The target is a DRTGG domain-containing protein from a Lentisphaerota bacterium.

Target sequence: MKIADFIEPLNCKVIHQGRNFEEIEIRHVVASDLMSDVLVVDKDQLMLVTSLPSDQVIRTADIVGIHVILVVNHKTLPESMISLAKEMDITLIQSPLPKFETCVKLGRLMNLS

Starting minibinder: SRARRRIRRIAAKIRSLAAKEGPEARAFLERLLDAMEELLNSNLSDEELQEALKHLLEEYLEYVARRAAQ

The two are predicted to dock like this:
């Protein structure tokens, strides 16, 4: 799944495009608001889905090598979070949808049944 | 091993972060790097290495959270 594949279905706003935005292929998704659970996911081509609008999310993604973050549930993103995503070259995307609905729609787009 | 490759990748990232920090933050990150080197030199299984790495990364996140609160 490319990032462009879910922008309209999830009613997304792209807050920051990383350098590899058009090249990223997403094959795995972790959905969590607990960053300790994100730390243990050792998969390539991973997108993080979260409702936590925090700098900690960006720093977690950076240290484990996640380059795409989708923040759901209509959260306002702090300016510090956006600045950090730019600094660390992480694609940051916002959606108004709740986390469960987001995961269901992503699963269908990724053919997870 | 997959765990050792992951530890090496994360250690390289932490070295890059430490190079940009002042003395206090650098000292903390260097202690994490020392701990990661100990893991790489150990006889631990991949499962044990991943668990130990998780705890080191939790220490990193706790440190970052404390800095943000200042």
């Amino acid at each position: 799944m490319k990032i462009a594949d879910f922008i309209e279905p999830l009613n997304c706003k792209v807050i920051h495009q990383g350098r590899n935005f058009e090249e990223i292929e997403i094959r795995h998704v972790v959905a969590s608001d607990l960053m300790s659970d994100v730390l243990v996911v050792d998969k390539d081509q991973l997108m993080l889905v979260t409702s936590l609008p925090s700098d900690q999310v960006i720093r977690t993604a950076d240290i484990v090598g996640i380059h795409v973050i989708l923040v759901v549930n209509h959260k306002t993103l702090p300016e510090s979070m956006i600045s950090l995503a730019k600094e660390m070259d992480i694609t940051l995307i916002q959606s108004p949808l709740p986390k469960f609905e987001t995961c269901v729609k992503l699963g269908r787009l990724m053919n997870l049944s | 091993s997959r765990a050792r490759r992951r530890i090496r990748r994360i250690a390289a990232k932490i070295r890059s972060l430490a190079a940009k920090e002042g003395p206090e933050a650098r000292a903390f990150l260097e202690r994490l790097l020392d701990a990661m080197e100990e893991l790489l030199n150990s006889n631990l299984s991949d499962e044990e290495l991943q668990e130990a790495l998780k705890h080191l990364l939790e220490e990193y996140l706790e440190y970052v959270a404390r800095r943000a609160a200042q």

All structures and binding effects described here were predicted by computation, and none was measured in an experiment.

The first candidate, Leu61Trp, scored far below the starting design. Leu61, on binder helix 3, had rested against the target's Leu39, Gln56 and Thr60, whereas tryptophan lay against Met35, Ser36 and Leu39. Other contacts shifted too, with binder Ile14 leaving target Ile63 and binder Val64 leaving target Arg59. The bulky indole probably could not fit where leucine had sat.

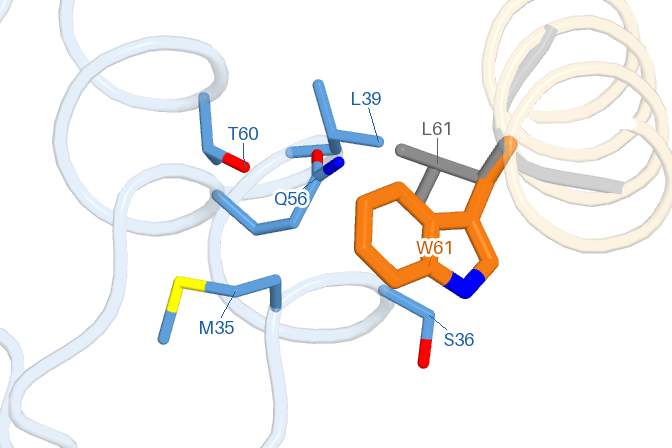
Leu61Trp, with the old side chain in gray overlaid on the new pose, the new one in orange, and target Met35, Ser36, Leu39, Gln56 and Thr60 in blue. Only one of the repeated predictions is pictured each time, with dashes for its possible hydrogen bonds; the text counts only contacts that most of the models share.

Arg6Tyr, on helix 1, had a roughly neutral predicted effect and was not kept. The salt bridge to target Asp42 disappeared, but tyrosine preserved the hydrogen bond to the backbone of target Leu39 and lay against Val40 and Asp42. A positive charge at this position therefore seemed replaceable.

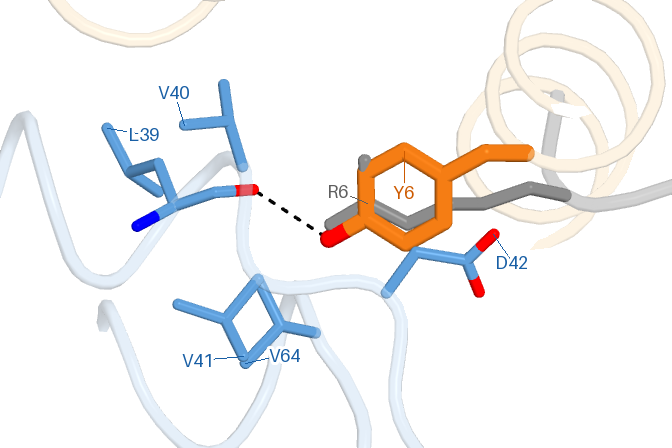
Arg6Tyr beside target Leu39, Val40, Val41, Asp42 and Val64.

Gln50Thr brought a predicted gain. On helix 3, glutamine had donated a hydrogen bond to target Asp42; the shorter threonine instead touched target Val40, and binder Lys54 picked up a contact with target Ser36. Threonine's methyl group may have suited the nonpolar valine. This candidate became the parent, the design on which further mutations were made.

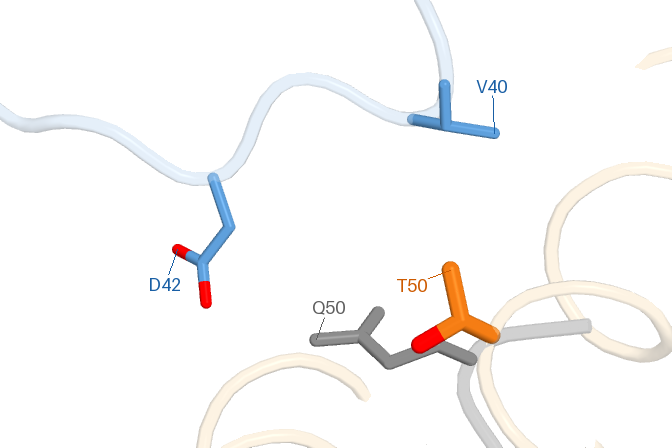
Gln50Thr with target Val40 and Asp42.

Arg6Phe scored below the new parent. Like tyrosine, phenylalanine settled against target Val40 and Asp42 and gave up the salt bridge, but without a hydroxyl it also lost the hydrogen bond to the target's Leu39 backbone. That bond was the likeliest difference between the two aromatics, although they were tried on different parents.

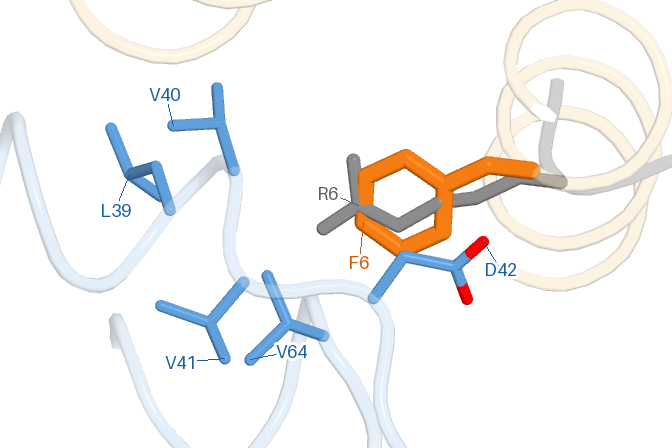
Arg6Phe near target Leu39, Val40, Val41, Asp42 and Val64.

Ile10Ala was expected to reduce affinity. Ile10, on helix 1, had packed against target Ile63, which alanine could only graze. With no other contact changing, the probable cost was poorer burial of that hydrophobic target side chain.

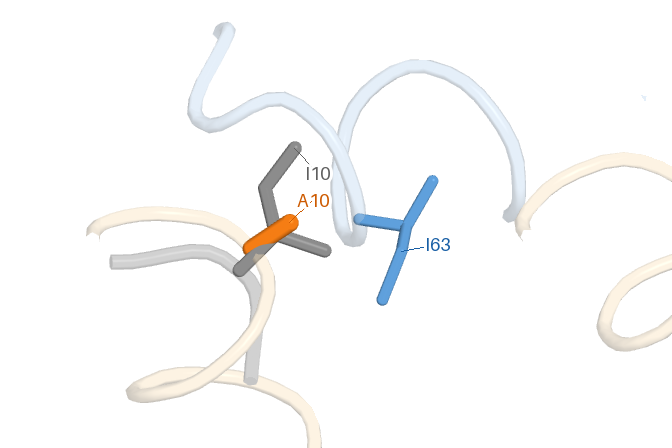
Ile10Ala opposite target Ile63.

For Val64Trp, near the end of helix 3, the predicted effect was positive. Both residues lay against target Arg59, but an indole offers arginine a broad face for stacking or a cation–π interaction, which may explain the gain. Binder Arg6 also acquired a hydrogen bond to the backbone of target Val41, while binder Thr50 and Leu61 drew away from target Val40 and Thr60, respectively. The parent now carried Gln50Thr+Val64Trp.

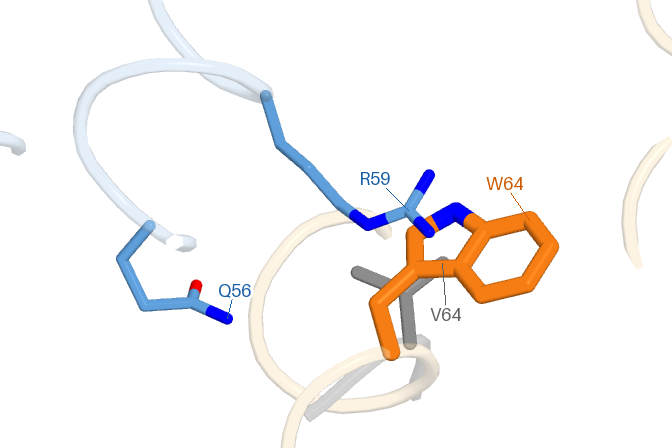
Val64Trp with target Gln56 and Arg59.

Glu58Ile scored about level with that parent. The helix 3 glutamate had only brushed target Ser36 and Leu39, and isoleucine made firmer contact with Ser36. Placing a hydrophobic group against a small polar residue apparently added little, and Glu58 stayed.

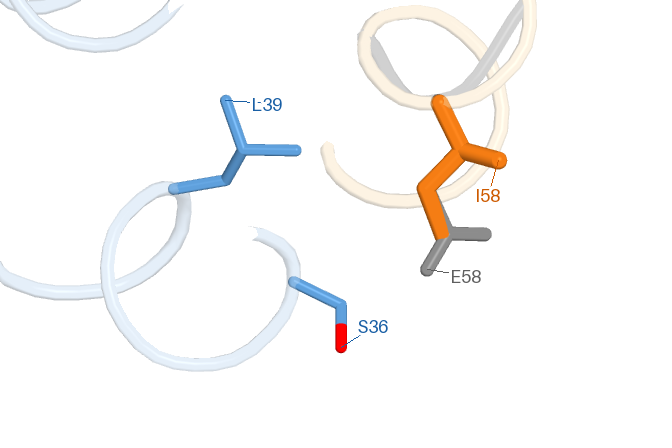
Glu58Ile beside target Ser36 and Leu39.

Ala65His gave neither a predicted gain nor a loss. Alanine and histidine alike merely skimmed target Gln56, suggesting that this helix 3 position was too peripheral for the larger side chain to find a partner.

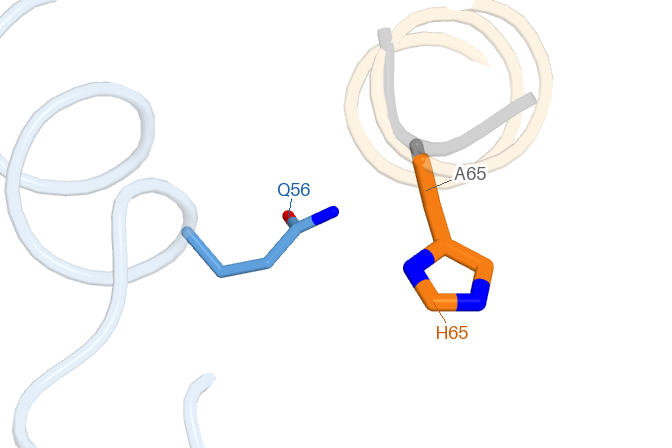
Ala65His near target Gln56.

Arg9Lys was expected to leave affinity about unchanged. In the parent, this helix 1 arginine formed a salt bridge with target Asp42, and lysine paired with target Asp44 instead. One ion pair seemed to serve as well as the other along this acidic stretch, and Arg9 was retained.

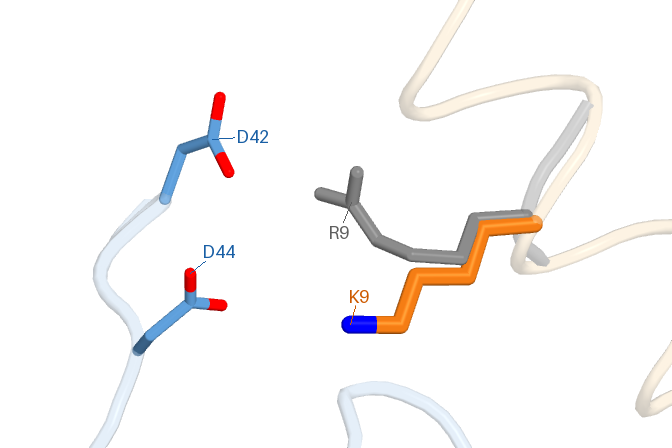
Arg9Lys with target Asp42 and Asp44.

Thr50Gln, a return to the starting residue, scored much the same as the parent. With Trp64 present, threonine had no lasting contact with the target, and the restored glutamine hardly reached target Asp42. Binder Arg6 lost its hydrogen bond to the target's Val41 backbone at no evident cost. Thr50 remained, but its earlier advantage appeared to depend on the rest of the binder.

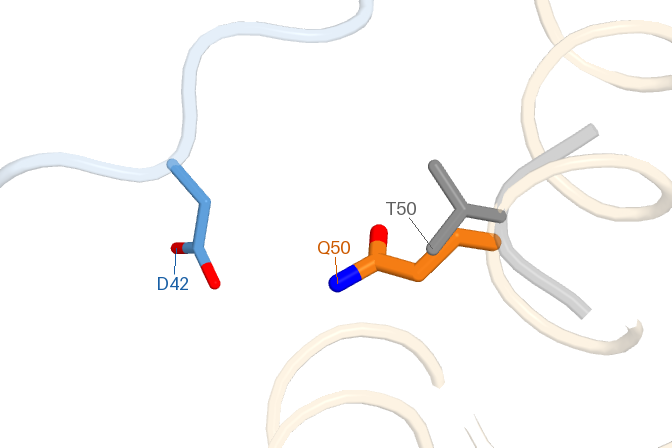
Thr50Gln near target Asp42.

Tyr60Leu produced a large predicted loss. Leucine still reached target Ile63 from helix 3, and binder Leu57 and Trp64 now touched it too, but Ile10 and Ile14 on helix 1 both lost their hold on it. Binder Arg67 also came close to the like-charged target Arg59. The tyrosine may have maintained the geometry that let both helices close around Ile63.

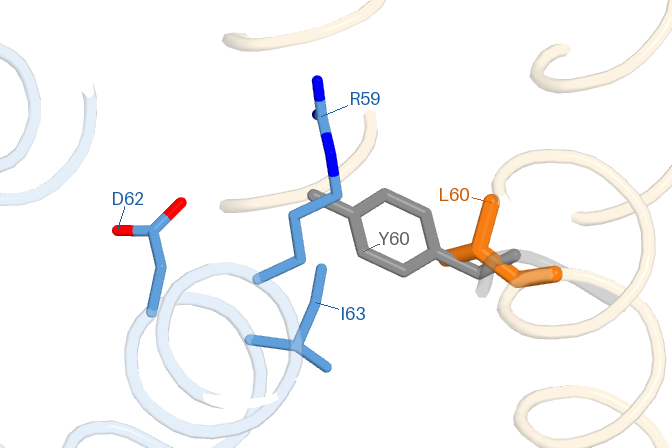
Tyr60Leu with target Arg59, Asp62 and Ile63.

The predicted effect of Leu61His was strongly negative. In this parent, leucine lay against target Leu39 and Arg59. Histidine traded those for Met35 and Gln56, hydrogen bonding with the latter, while binder Lys54 slipped off target Ser36. The new polar contacts apparently could not repay the lost hydrophobic fit and the cost of stripping water from an imidazole.

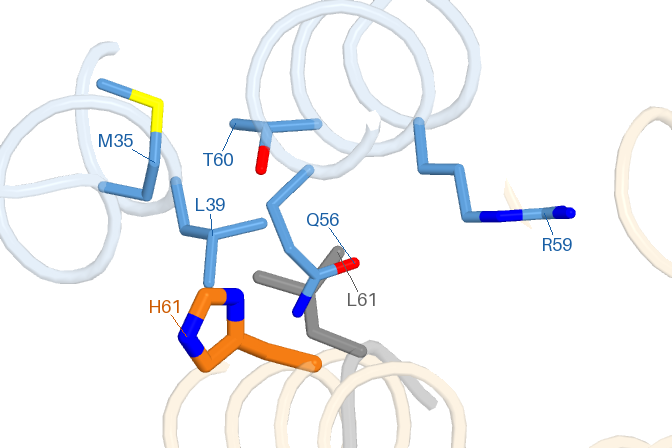
Leu61His among target Met35, Leu39, Gln56, Arg59 and Thr60.

Tyr60Met scored far below the parent. Methionine kept contact with target Ile63, yet binder Ile10 and Ile14 again parted from that residue as binder Leu57 moved onto it. Seeing this with both a branched and a flexible replacement suggested that hydrophobicity alone was insufficient. Whether tyrosine's ring or its hydroxyl mattered more was left open.

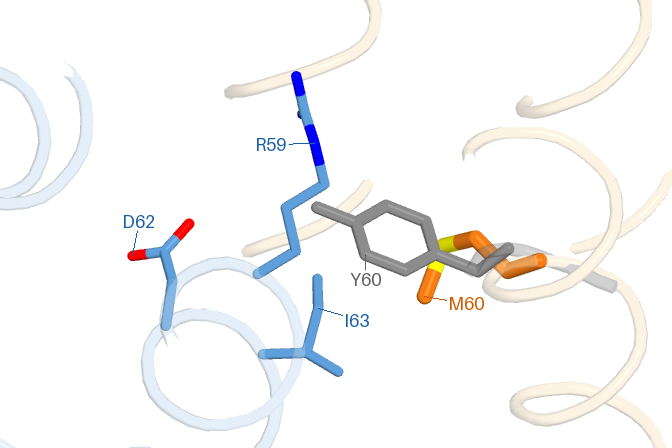
Tyr60Met beside target Arg59, Asp62 and Ile63.

With Arg9Tyr came a predicted loss. The salt bridge to target Asp42 gave way to a contact between the ring and target Gly65. Since lysine had kept an ion pair and was tolerated, positive charge seemed to be the useful feature at position 9.

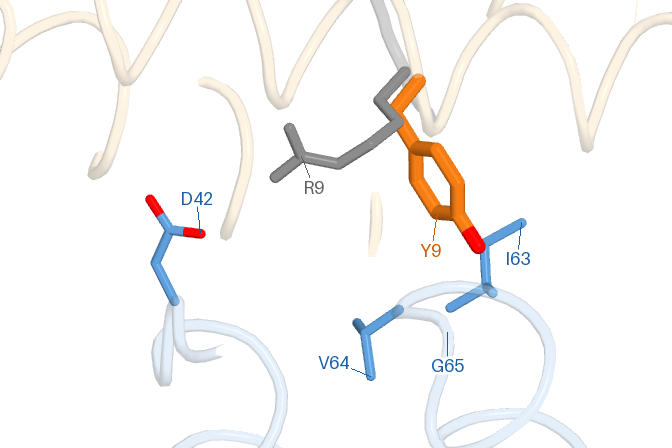
Arg9Tyr with target Asp42, Ile63, Val64 and Gly65.

Leu57Met, on helix 3, was expected to reduce affinity. Both side chains sat against target Leu39 and nothing else changed, so the contacts did not explain the result. One possibility is that the more flexible methionine paid more to be held in place.

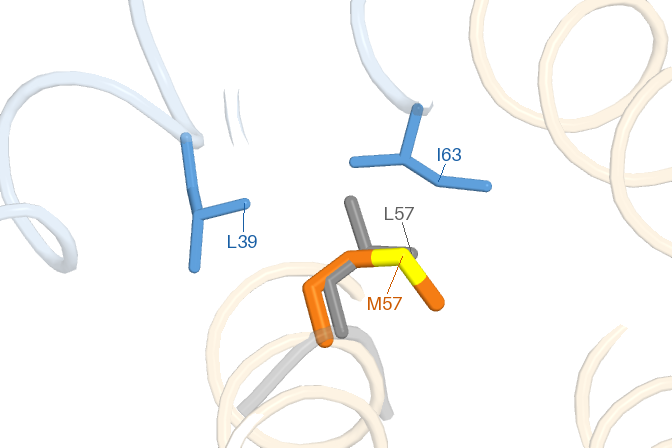
Leu57Met near target Leu39 and Ile63.

Ile10Leu scored below the parent. Leucine still met target Ile63, but nearby binder Arg6 lost its salbridge-forming reach to target Asp42 and engaged Val40 through packing and a backbone hydrogen bond. Taken with the alanine result, this suggested that both the size and the branching of isoleucine mattered.

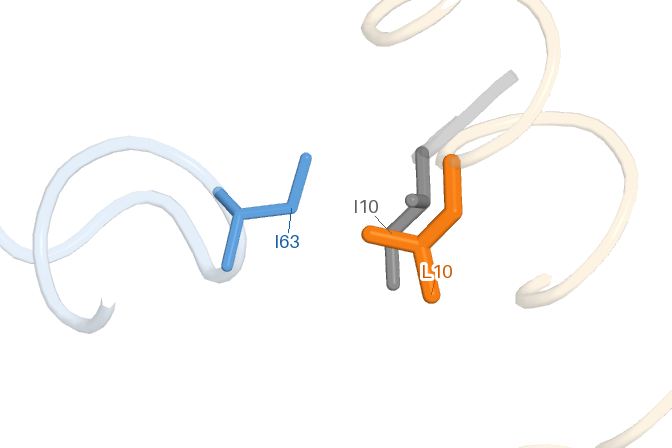
Ile10Leu opposite target Ile63.

Trp64Phe had little predicted effect. Phenylalanine lay against target Arg59 as tryptophan had, although binder Arg67 moved close to that same positive charge. A smaller aromatic face seemed sufficient, consistent with a ring being what valine had lacked. The parent kept Trp64.

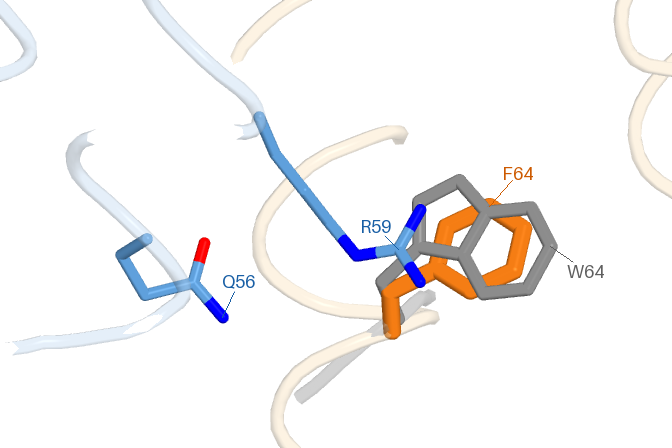
Trp64Phe with target Gln56 and Arg59.

Leu17Asn scored on a par with the parent and was not adopted. The helix 1 leucine had been at the fringe of target Asp62 and Ile63, and asparagine formed a hydrogen bond to Asp62. Such a bond at the edge of an interface competes with water, which may be why it brought no clear benefit.

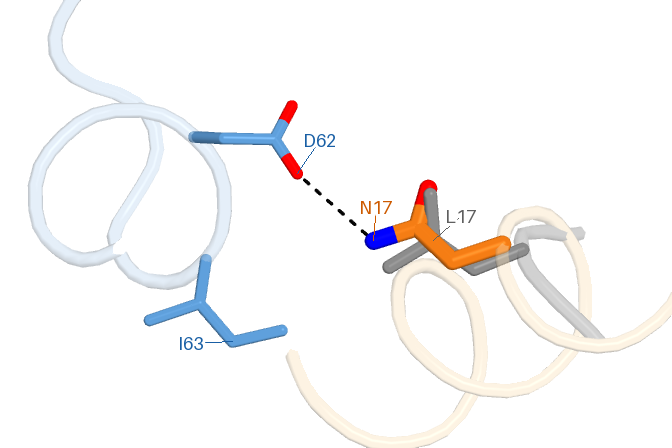
Leu17Asn beside target Asp62 and Ile63.

Leu61Phe was expected to reduce affinity sharply. Phenylalanine kept the contacts with target Leu39 and Arg59 and added Gln56 and Thr60, so lost contacts could not account for the outcome. Together with tryptophan and histidine, it pointed to a site that accommodated leucine's compact, branched shape much better than a rigid, flat ring.

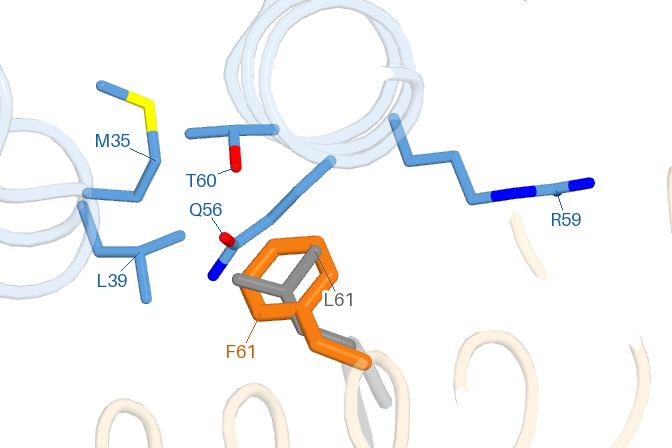
Leu61Phe among target Met35, Leu39, Gln56, Arg59 and Thr60.

The best design overall was Gln50Thr+Val64Trp, which scored far above the starting minibinder and had a confidently predicted interface.

Final sequence: SRARRRIRRIAAKIRSLAAKEGPEARAFLERLLDAMEELLNSNLSDEELTEALKHLLEEYLEYWARRAAQ

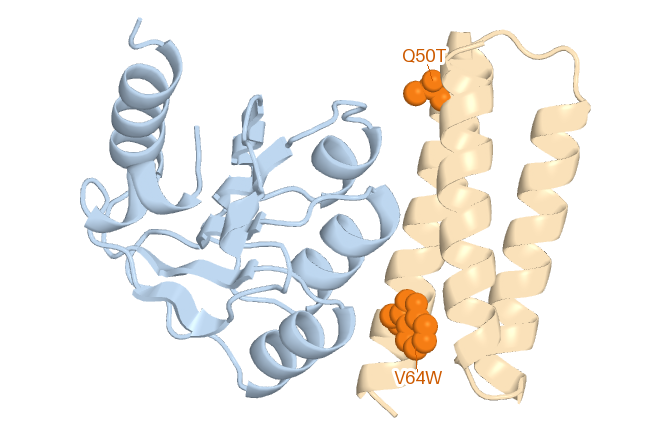
The final complex, with the target in pale blue, the binder in pale orange, and the Gln50Thr+Val64Trp side chains as orange spheres.

Against this target, the predictions favored a closely fitted hydrophobic center. The binder's Ile10, Ile14 and Tyr60 gathered around target Ile63, while its Leu57 and Leu61 covered target Leu39. Tyr60 and Leu61 were the most sensitive positions tested, with every replacement giving a large predicted loss. Beside them, an aromatic residue at binder position 64, either tryptophan or phenylalanine, was favored against target Arg59.

Around that center, the predictions favored positive charges and hydrogen bond donors facing the target's Asp42 loop. Binder position 9 did best with arginine or lysine, and position 6 with a side chain able to bond to the target's Leu39 backbone, as arginine and tyrosine did. Binder Arg2 and Lys13 formed salt bridges with target Asp42 and Asp62, respectively, and binder Lys54 lay against target Ser36 and Val40, though these, like Ile14, were never varied. Threonine at position 50 helped before Trp64 was present but made little difference afterward, and positions 17, 58 and 65 tolerated the mutations tried.

The changes to avoid, by these predictions, were rings at binder position 61, aliphatic substitutes for Tyr60, removal of the charge at 9 or the donor at 6, and shrinking Ile10. Even conservative swaps at 10 and 57 were disfavored, so preserving side-chain shape in the center appeared to matter more than adding contacts.